A protein surface that mixes exposed backbone, hydrophobic side chains and charges of both signs poses a demanding chemical problem: a binder must cover the nonpolar patches while supplying partners for the polar groups it strips of water. The sulfur carrier protein ThiS from Chlorobiaceae presents such a surface, and the binder here is a nanobody. All structures and binding outcomes described are computed rather than measured.

Target sequence: MSTIHITLNGQKRELPSGSSVADLLKLESADSLKVAVVVNEQIVRPDDRASHLLQKSDQVEILVFAGGG

Starting nanobody: EVQLVESGGGLVQPGGSLTLSCAASGFTVSSYIMAWYRQAPGKKRELVAGITTSGNKGYMDSVKGRFTISRDNAKNSVYLQMNSLRAEDTAVYYCATNLRGPDALTDDGYDLDLWGQGTLVTVSS

Predicted structure:
């Protein structure tokens, strides 16, 4: 089993181990949005998202309109 | 009329501290995602820190651990506490939000519709 759990916008989310921030955005259908993304209170800029690997228990905020618009 | 007014900028030595304030009028800051952006001369504007309606915070990598964003709902204000200042922190700092569009922040402030006038922070020996 190669999965991790993170918190995404206050909700638990399971991801494959080794997933990047870019991978998460794709899974959430948010990869085309020009929005800020925060991991553990650190802004992860677009240029860094493919190389920023998520870790178990990471706190992720995709700073988007509440309720999925 | 809705507006944001920043204050607290100034000249400070490296290693020093400043507190920036952003006073809002015409709307309630706790109902919107709020942010500080900065722009140095000749540079692109960048997101420094943001605070969500639920109080979650985010910081650009180079300021994390040195800067703290906070919100005081009673004073309808947002603050940026800046410690351990460096020359590269020299910039005009802006408070901003998006009143009419999505409740979202962007890396350079694209599509944000409400901005303060900015307050200059100069870090120089």
């Amino acid at each position: 089993m190669s999965t991790i759990h993170i918190t995404l916008n206050g909700q638990k989310r399971e991801l494959p181990s080794g997933s990047s921030v870019a991978d998460l955005l794709k899974l959430e259908s948010a990869d085309s949005l020009k929005v800020a993304v925060v991991v553990n209170e650190q802004i992860v800029r677009p240029d860094d998202r493919a190389s920023h690997l998520l870790q178990k228990s990471d706190q992720v905020e995709i700073l988007v309109f509440a309720g999925g618009g | 009329e809705v507006q944001l007014v920043e204050s607290g900028g100034g000249l400070v030595q490296p290693g020093g501290s400043l507190t920036l304030s952003c006073a809002a009028s015409g709307f309630t800051v706790s109902s919107y995602i709020m942010a500080w952006y900065r722009q140095a001369p000749g540079k692109k504007r960048e997101l420094v820190a943001g605070i969500t309606t639920s109080g979650n915070k985010g910081y650009m990598d180079s300021v994390k651990g040195r800067f703290t964003i906070s919100r005081d709902n009673a004073k309808n204000s947002v603050y940026l506490q800046m410690n351990s200042l460096r020359a590269e922190d020299t910039a005009v700092y802006y408070c901003a939000t998006n009143l009419r569009g999505p409740d979202a922040l962007t890396d350079d402030g694209y599509d944000l519709d409400l901005w303060g006038q900015g307050t200059l922070v100069t870090v120089s020996s």

Numbering runs sequentially along each chain, without an antibody scheme. In the starting model, the binder's CDR2 meets target Glu41, Ile43 and Glu61, while CDR3 reaches target Lys34, Ala36, Pro46, Arg49 and the loop from Leu63 to Phe65. CDR1 and the framework add further contacts. Each variant is made from, and compared with, the best design so far, called the baseline.

If we introduce L105I, we see tighter predicted binding, and the variant becomes the baseline. In CDR3, leucine and isoleucine alike form backbone hydrogen bonds with target Ala36 and Leu63 and rest against Leu63. These unchanged contacts do not explain the gain, although a β-branched residue may favor the extended backbone suited to such pairing.

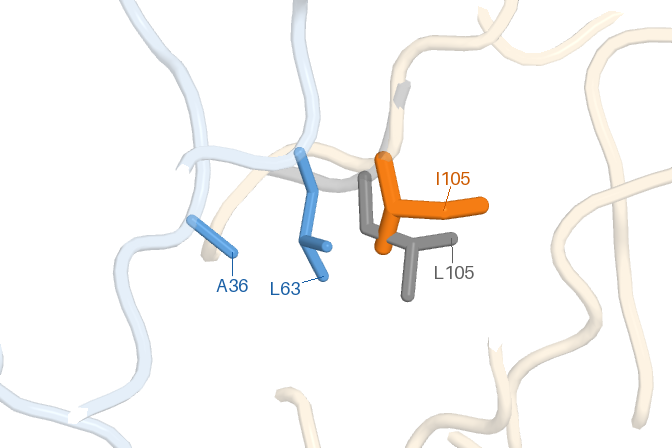
L105I beside target Ala36 and Leu63, with the old side chain gray, the new one orange and target residues blue. The close-ups each come from a single predicted structure, whose polar contacts are dashed; the text follows the consensus of the predictions, so the two can differ.

Binding after N56F/T106R/D108S is predicted to be much weaker, and no reliable complex emerges. Phenylalanine cannot reproduce the hydrogen bond from CDR2 Asn56 to target Glu61, and arginine in place of CDR3 Thr106 would bring positive charge toward target Lys34. Binder Asp108 has no consistent contact to lose, but none of the three effects is isolated.

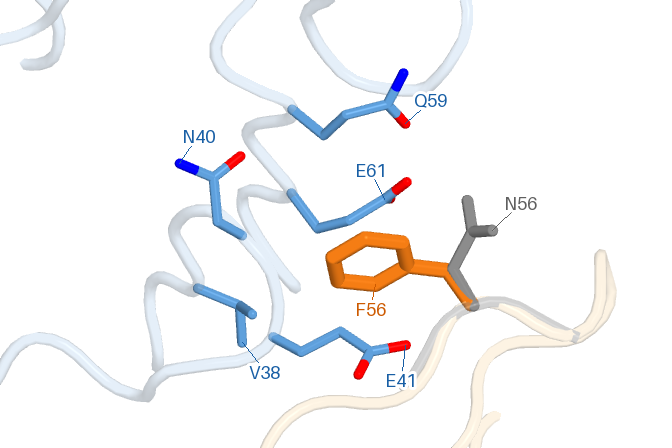
N56F placed on the baseline pose, near target Val38, Glu41 and Glu61.

The N56D/G58Y/D107S variant registers a steep fall in predicted affinity and cannot be placed with confidence. In CDR2, Asp56 would face the like charge of target Glu61, and Tyr58 adds bulk near the target surface. In CDR3, Ser107 gives up the charge that pairs Asp107 with target Arg49. Any of these could contribute.

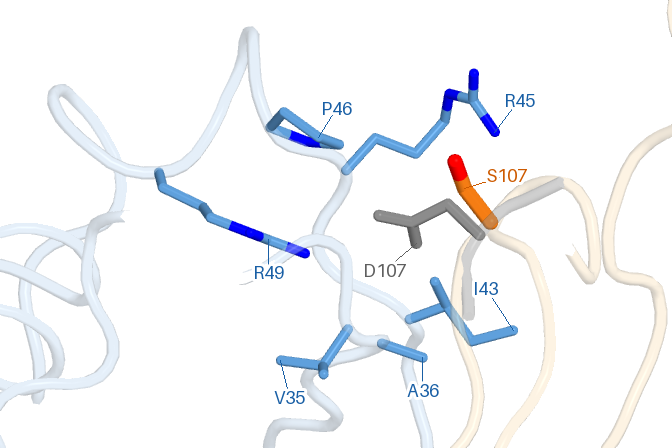
D107S placed on the baseline pose, near target Ala36, Pro46 and Arg49.

Modelled binding by K57W/Y59H/T106E trails the baseline by a wide margin, with no dependable bound structure. In the baseline, CDR2 Lys57 only grazes target Val38 and Glu41, whereas Tyr59 pairs its backbone with target Glu41 and Ile43. Glutamate at binder position 106 might seem a good partner for target Lys34, but any attraction fails to rescue this combination.

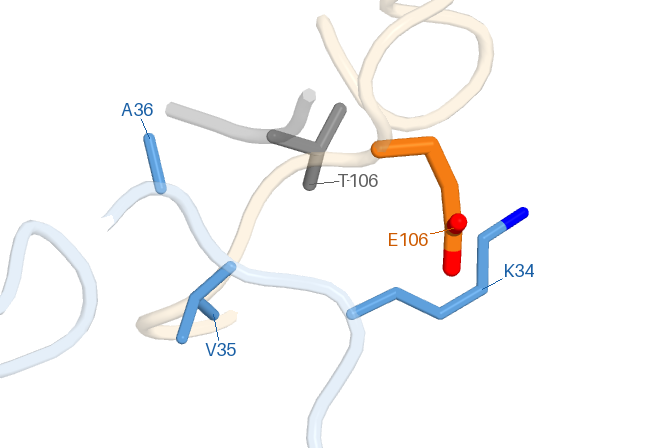
T106E placed on the baseline pose, beside target Lys34, Val35 and Ala36.

Relative to the baseline, T106I makes the predicted interaction weaker. Binder Thr106 lies against target Lys34, while the variant has no well-defined binding mode. Isoleucine keeps the β-branch but exchanges a hydroxyl for an ethyl group, suggesting that small size or polarity matters here.

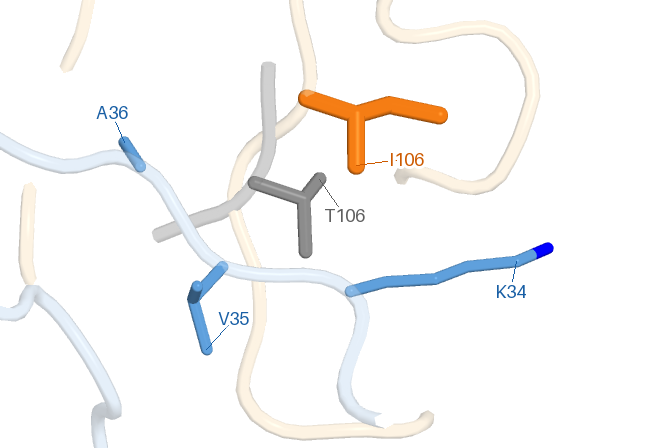
T106I with target Lys34, Val35 and Ala36.

If we introduce S31G/I33L/Y59N, predicted binding becomes much looser and the complex uncertain. In the baseline's CDR1, Ser31 brushes target Gly69 and Ile33 sits against target Leu63. Added flexibility, altered branching or loss of the CDR2 ring at position 59 could each be responsible.

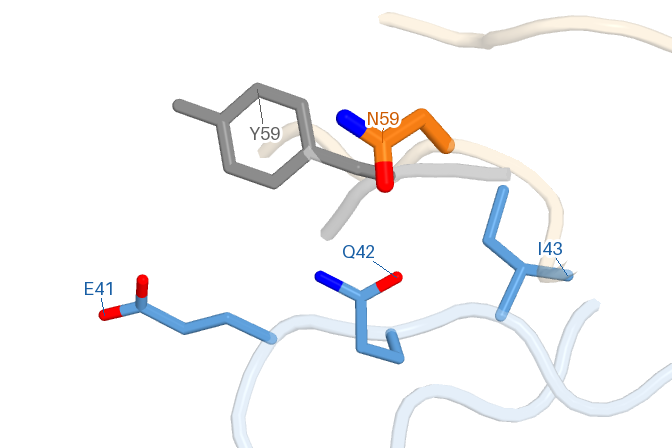
Y59N with target Glu41, Gln42 and Ile43.

Binding after N56R/Y59F/D103F is predicted to be stronger, and all three replacements join the baseline. Arg56 turns the hydrogen bond with target Glu61 into a salt bridge, and Phe59 retains tyrosine's backbone pairing. CDR3 Asp103, which in the L105I model only skims target residues 63 to 65, gives way to a phenylalanine that packs against target Phe65 and hydrogen-bonds with it backbone to backbone. Charge pairing and nonpolar burial are both plausible benefits, but their shares are unknown.

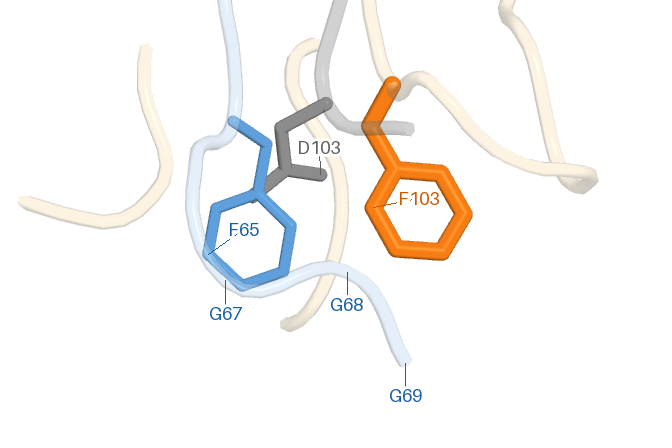
D103F with target Phe65 and Gly67 to Gly69.

For I33Y, computed affinity drops sharply, and no credible complex remains. Binder Ile33 offers target Leu63 a compact aliphatic surface. Tyrosine is longer, flatter and polar at its tip, and probably does not fit the same space.

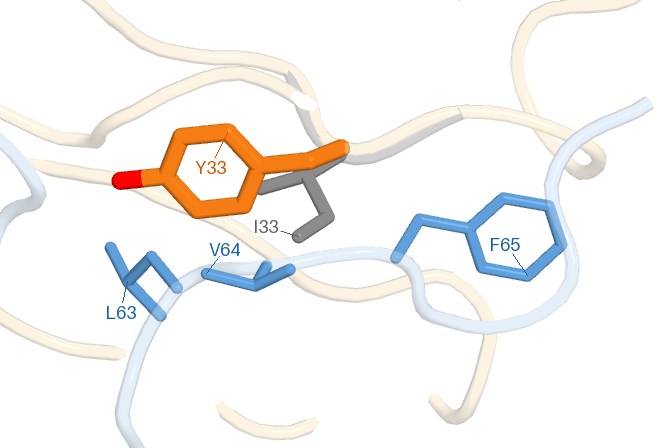
I33Y placed on the baseline pose, against target Leu63, Val64 and Phe65.

Predicted binding by F103M/D107L/Y110K falls short of the baseline. Among these CDR3 replacements, Met103 preserves both contacts with target Phe65, and Lys110 loses tyrosine's slight touch on target Lys34. Leu107 lies against target Ala36 and Pro46 but forfeits the salt bridge to Arg49. Elsewhere, binder Phe59 gains packing against target Glu41, while framework Lys64 loses its hydrogen bond to the backbone of target Asn40. The new packing may not repay the lost polar contacts.

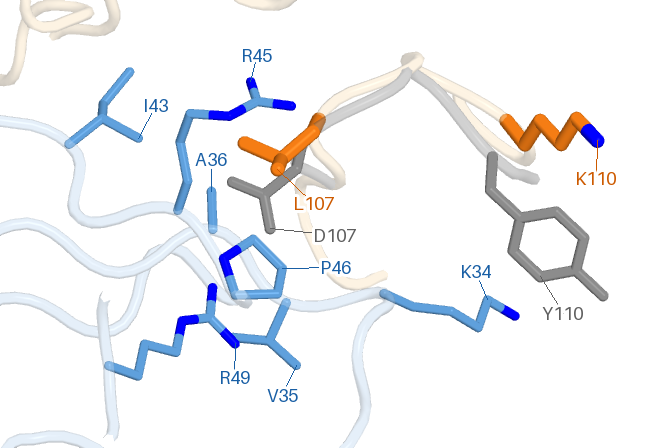
D107L and Y110K with target Lys34, Ala36, Pro46 and Arg49.

Relative to the baseline, R56S/F59Y/F103N weakens the modelled interaction. Ser56 still reaches target Glu61, but with a hydrogen bond in place of the salt bridge. Asn103 loses both the packing and the backbone bond with target Phe65, while Tyr59 keeps its backbone pairing. The contacts point to positions 56 and 103 without distinguishing between them.

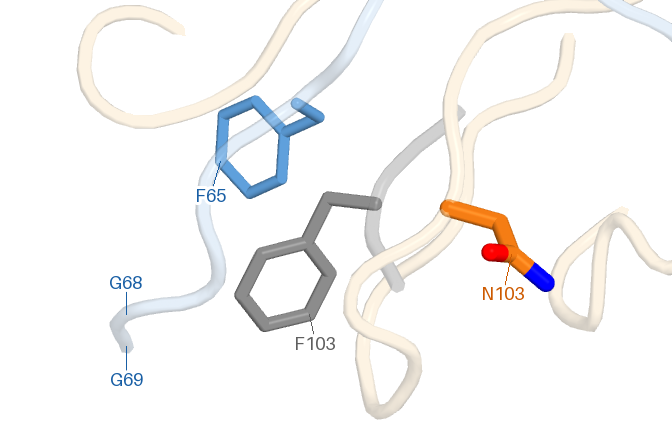
F103N with target Phe65, Gly68 and Gly69.

If we introduce F59H, we see far looser predicted binding and no trustworthy placement. Binder Phe59 bonds to target Glu41 and Ile43 through backbone atoms that histidine also has, so those bonds alone do not explain the loss. The larger, less polar ring may help hold this part of CDR2 in position.

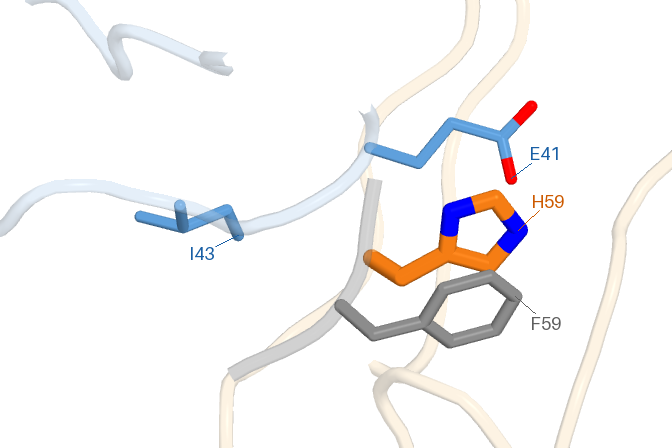
F59H with target Glu41 and Ile43.

Binding after G101Y is predicted to be much stronger, and the replacement is carried forward. Neither glycine nor tyrosine at this CDR3 position makes a persistent target contact, but the residues nearby change. The backbone bond to target Phe65 moves from binder Phe103 to Pro102, and binder Asp107 gains a backbone bond to target Lys34. Replacing a flexible glycine may therefore act indirectly, settling the loop into a better-matched shape.

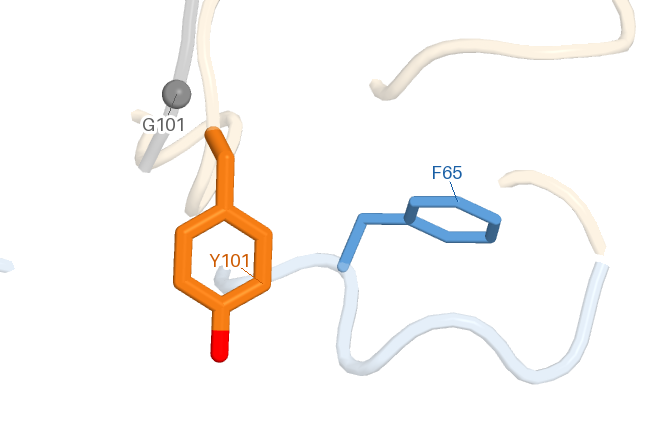
G101Y with target Phe65.

The T53I/R56Y/Y110F variant shows a large drop in computed affinity, with its bound arrangement unresolved. In the baseline, CDR2 Thr53 rests on target Phe65 and CDR3 Tyr110 on target Lys34. Both lose a hydroxyl, and Tyr56 cannot form the salt bridge to target Glu61. The lost charge is a reasonable suspect, though it is not tested alone.

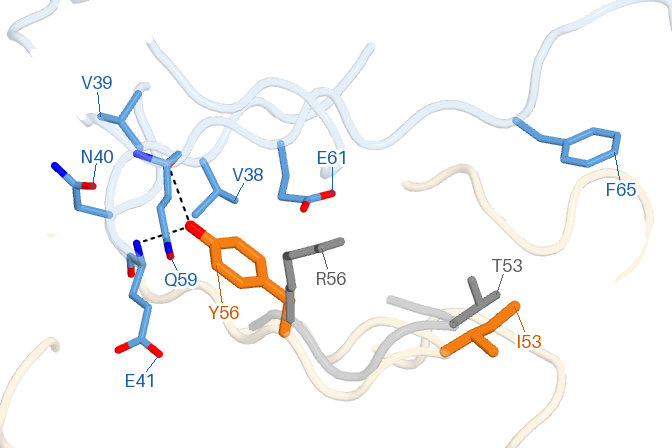
R56Y and T53I with target residues including Glu41, Glu61 and Phe65.

Modelled binding by G58D lags far behind the baseline, and no convincing complex forms. Binder Gly58 lies just within reach of target Val38, Glu41 and Ile43. Aspartate would add both volume and a negative charge near Glu41. Limited room would also be consistent with the earlier variant containing Tyr58.

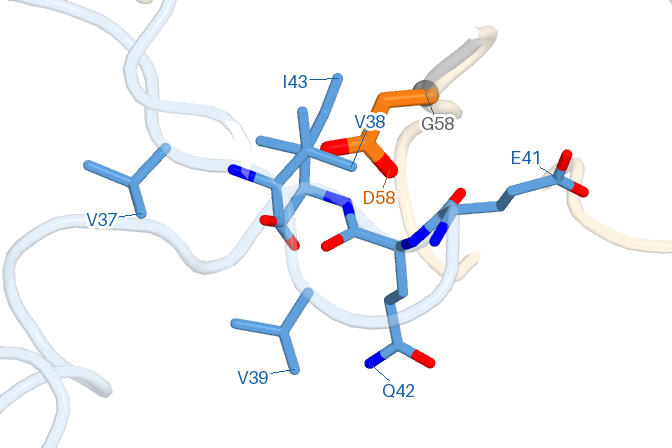
G58D placed on the baseline pose, near target Val38, Glu41 and Ile43.

Relative to the baseline, F59I makes the predicted interaction much weaker. The backbone pairing with target Glu41 and Ile43 can no longer be modelled reliably, nor can the rest of the interface. Hydrophobicity alone appears insufficient: taken with histidine, this result suggests a need for the six-membered ring shared by phenylalanine and tyrosine.

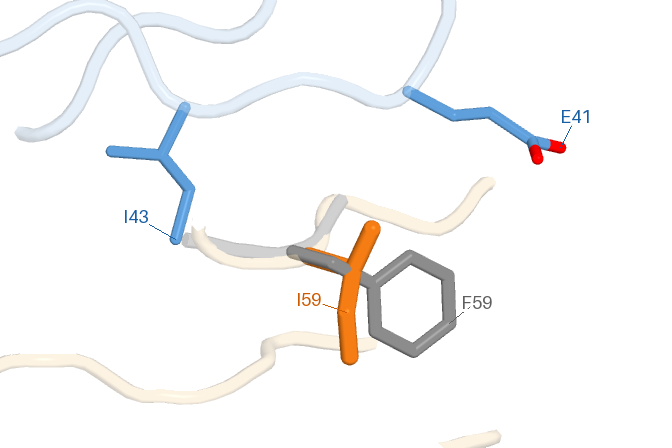
F59I with target Glu41 and Ile43.

If we introduce R56N/F59Y/F103D, restoring three starting residues, predicted binding is much looser. Asn56 returns to a hydrogen bond with target Glu61, Tyr59 keeps the backbone pairing, and Asp103 leaves target Phe65, only skimming Leu63 and Val64. Binder Thr53 and Pro102 also lose their contacts with Phe65, as does Ile33 with Val64. New packing by binder Tyr101 and Ala104 on this target loop does not compensate, so the three replacements still matter as a group when Tyr101 is present.

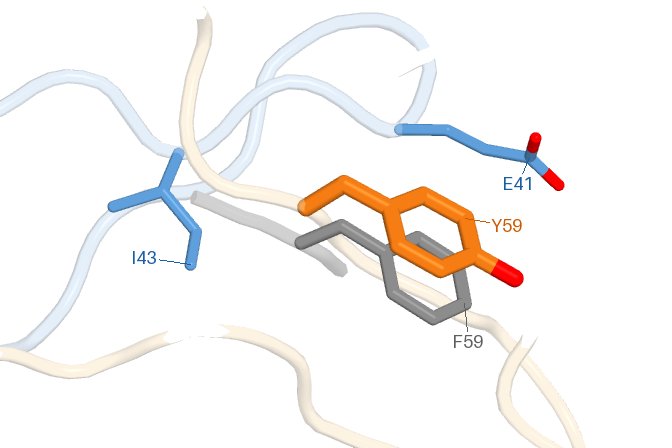
F59Y with target Glu41 and Ile43.

The best design is thus N56R/Y59F/G101Y/D103F/L105I. It has a confidently modelled interface and is predicted to bind far better than the starting nanobody.

Final sequence: EVQLVESGGGLVQPGGSLTLSCAASGFTVSSYIMAWYRQAPGKKRELVAGITTSGRKGFMDSVKGRFTISRDNAKNSVYLQMNSLRAEDTAVYYCATNLRYPFAITDDGYDLDLWGQGTLVTVSS

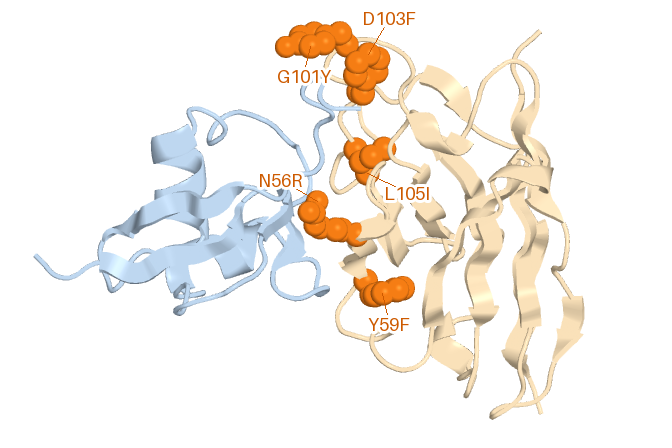
The final complex, with the target pale blue, the binder pale orange and side chains that differ from the start as orange spheres.

Against ThiS, the predictions favor a binder that pairs backbone with backbone in two places: position 59 with target Glu41 and Ile43, and positions 102, 105 and 107 with the target loops bearing Lys34, Ala36, Leu63 and Phe65. Side chains appear to support this pairing, with phenylalanine or tyrosine at 59, isoleucine at 105 and tyrosine rather than glycine at 101.

Around these bonds, the favored design sets Arg56 against target Glu61 and Asp107 against target Arg49, and covers target Leu63 to Phe65 with Ile33, Thr53 and Phe103. The evidence for binder positions 53, 56, 103 and 107 comes only from combined replacements. Framework Leu47, Asp61 and Lys64 complete the interface along target Asn40 to Ile43, though they are never varied. The predictions argue against a bulky ring at binder position 33, added bulk or negative charge at 58, histidine or isoleucine at 59, and a larger nonpolar residue in place of Thr106.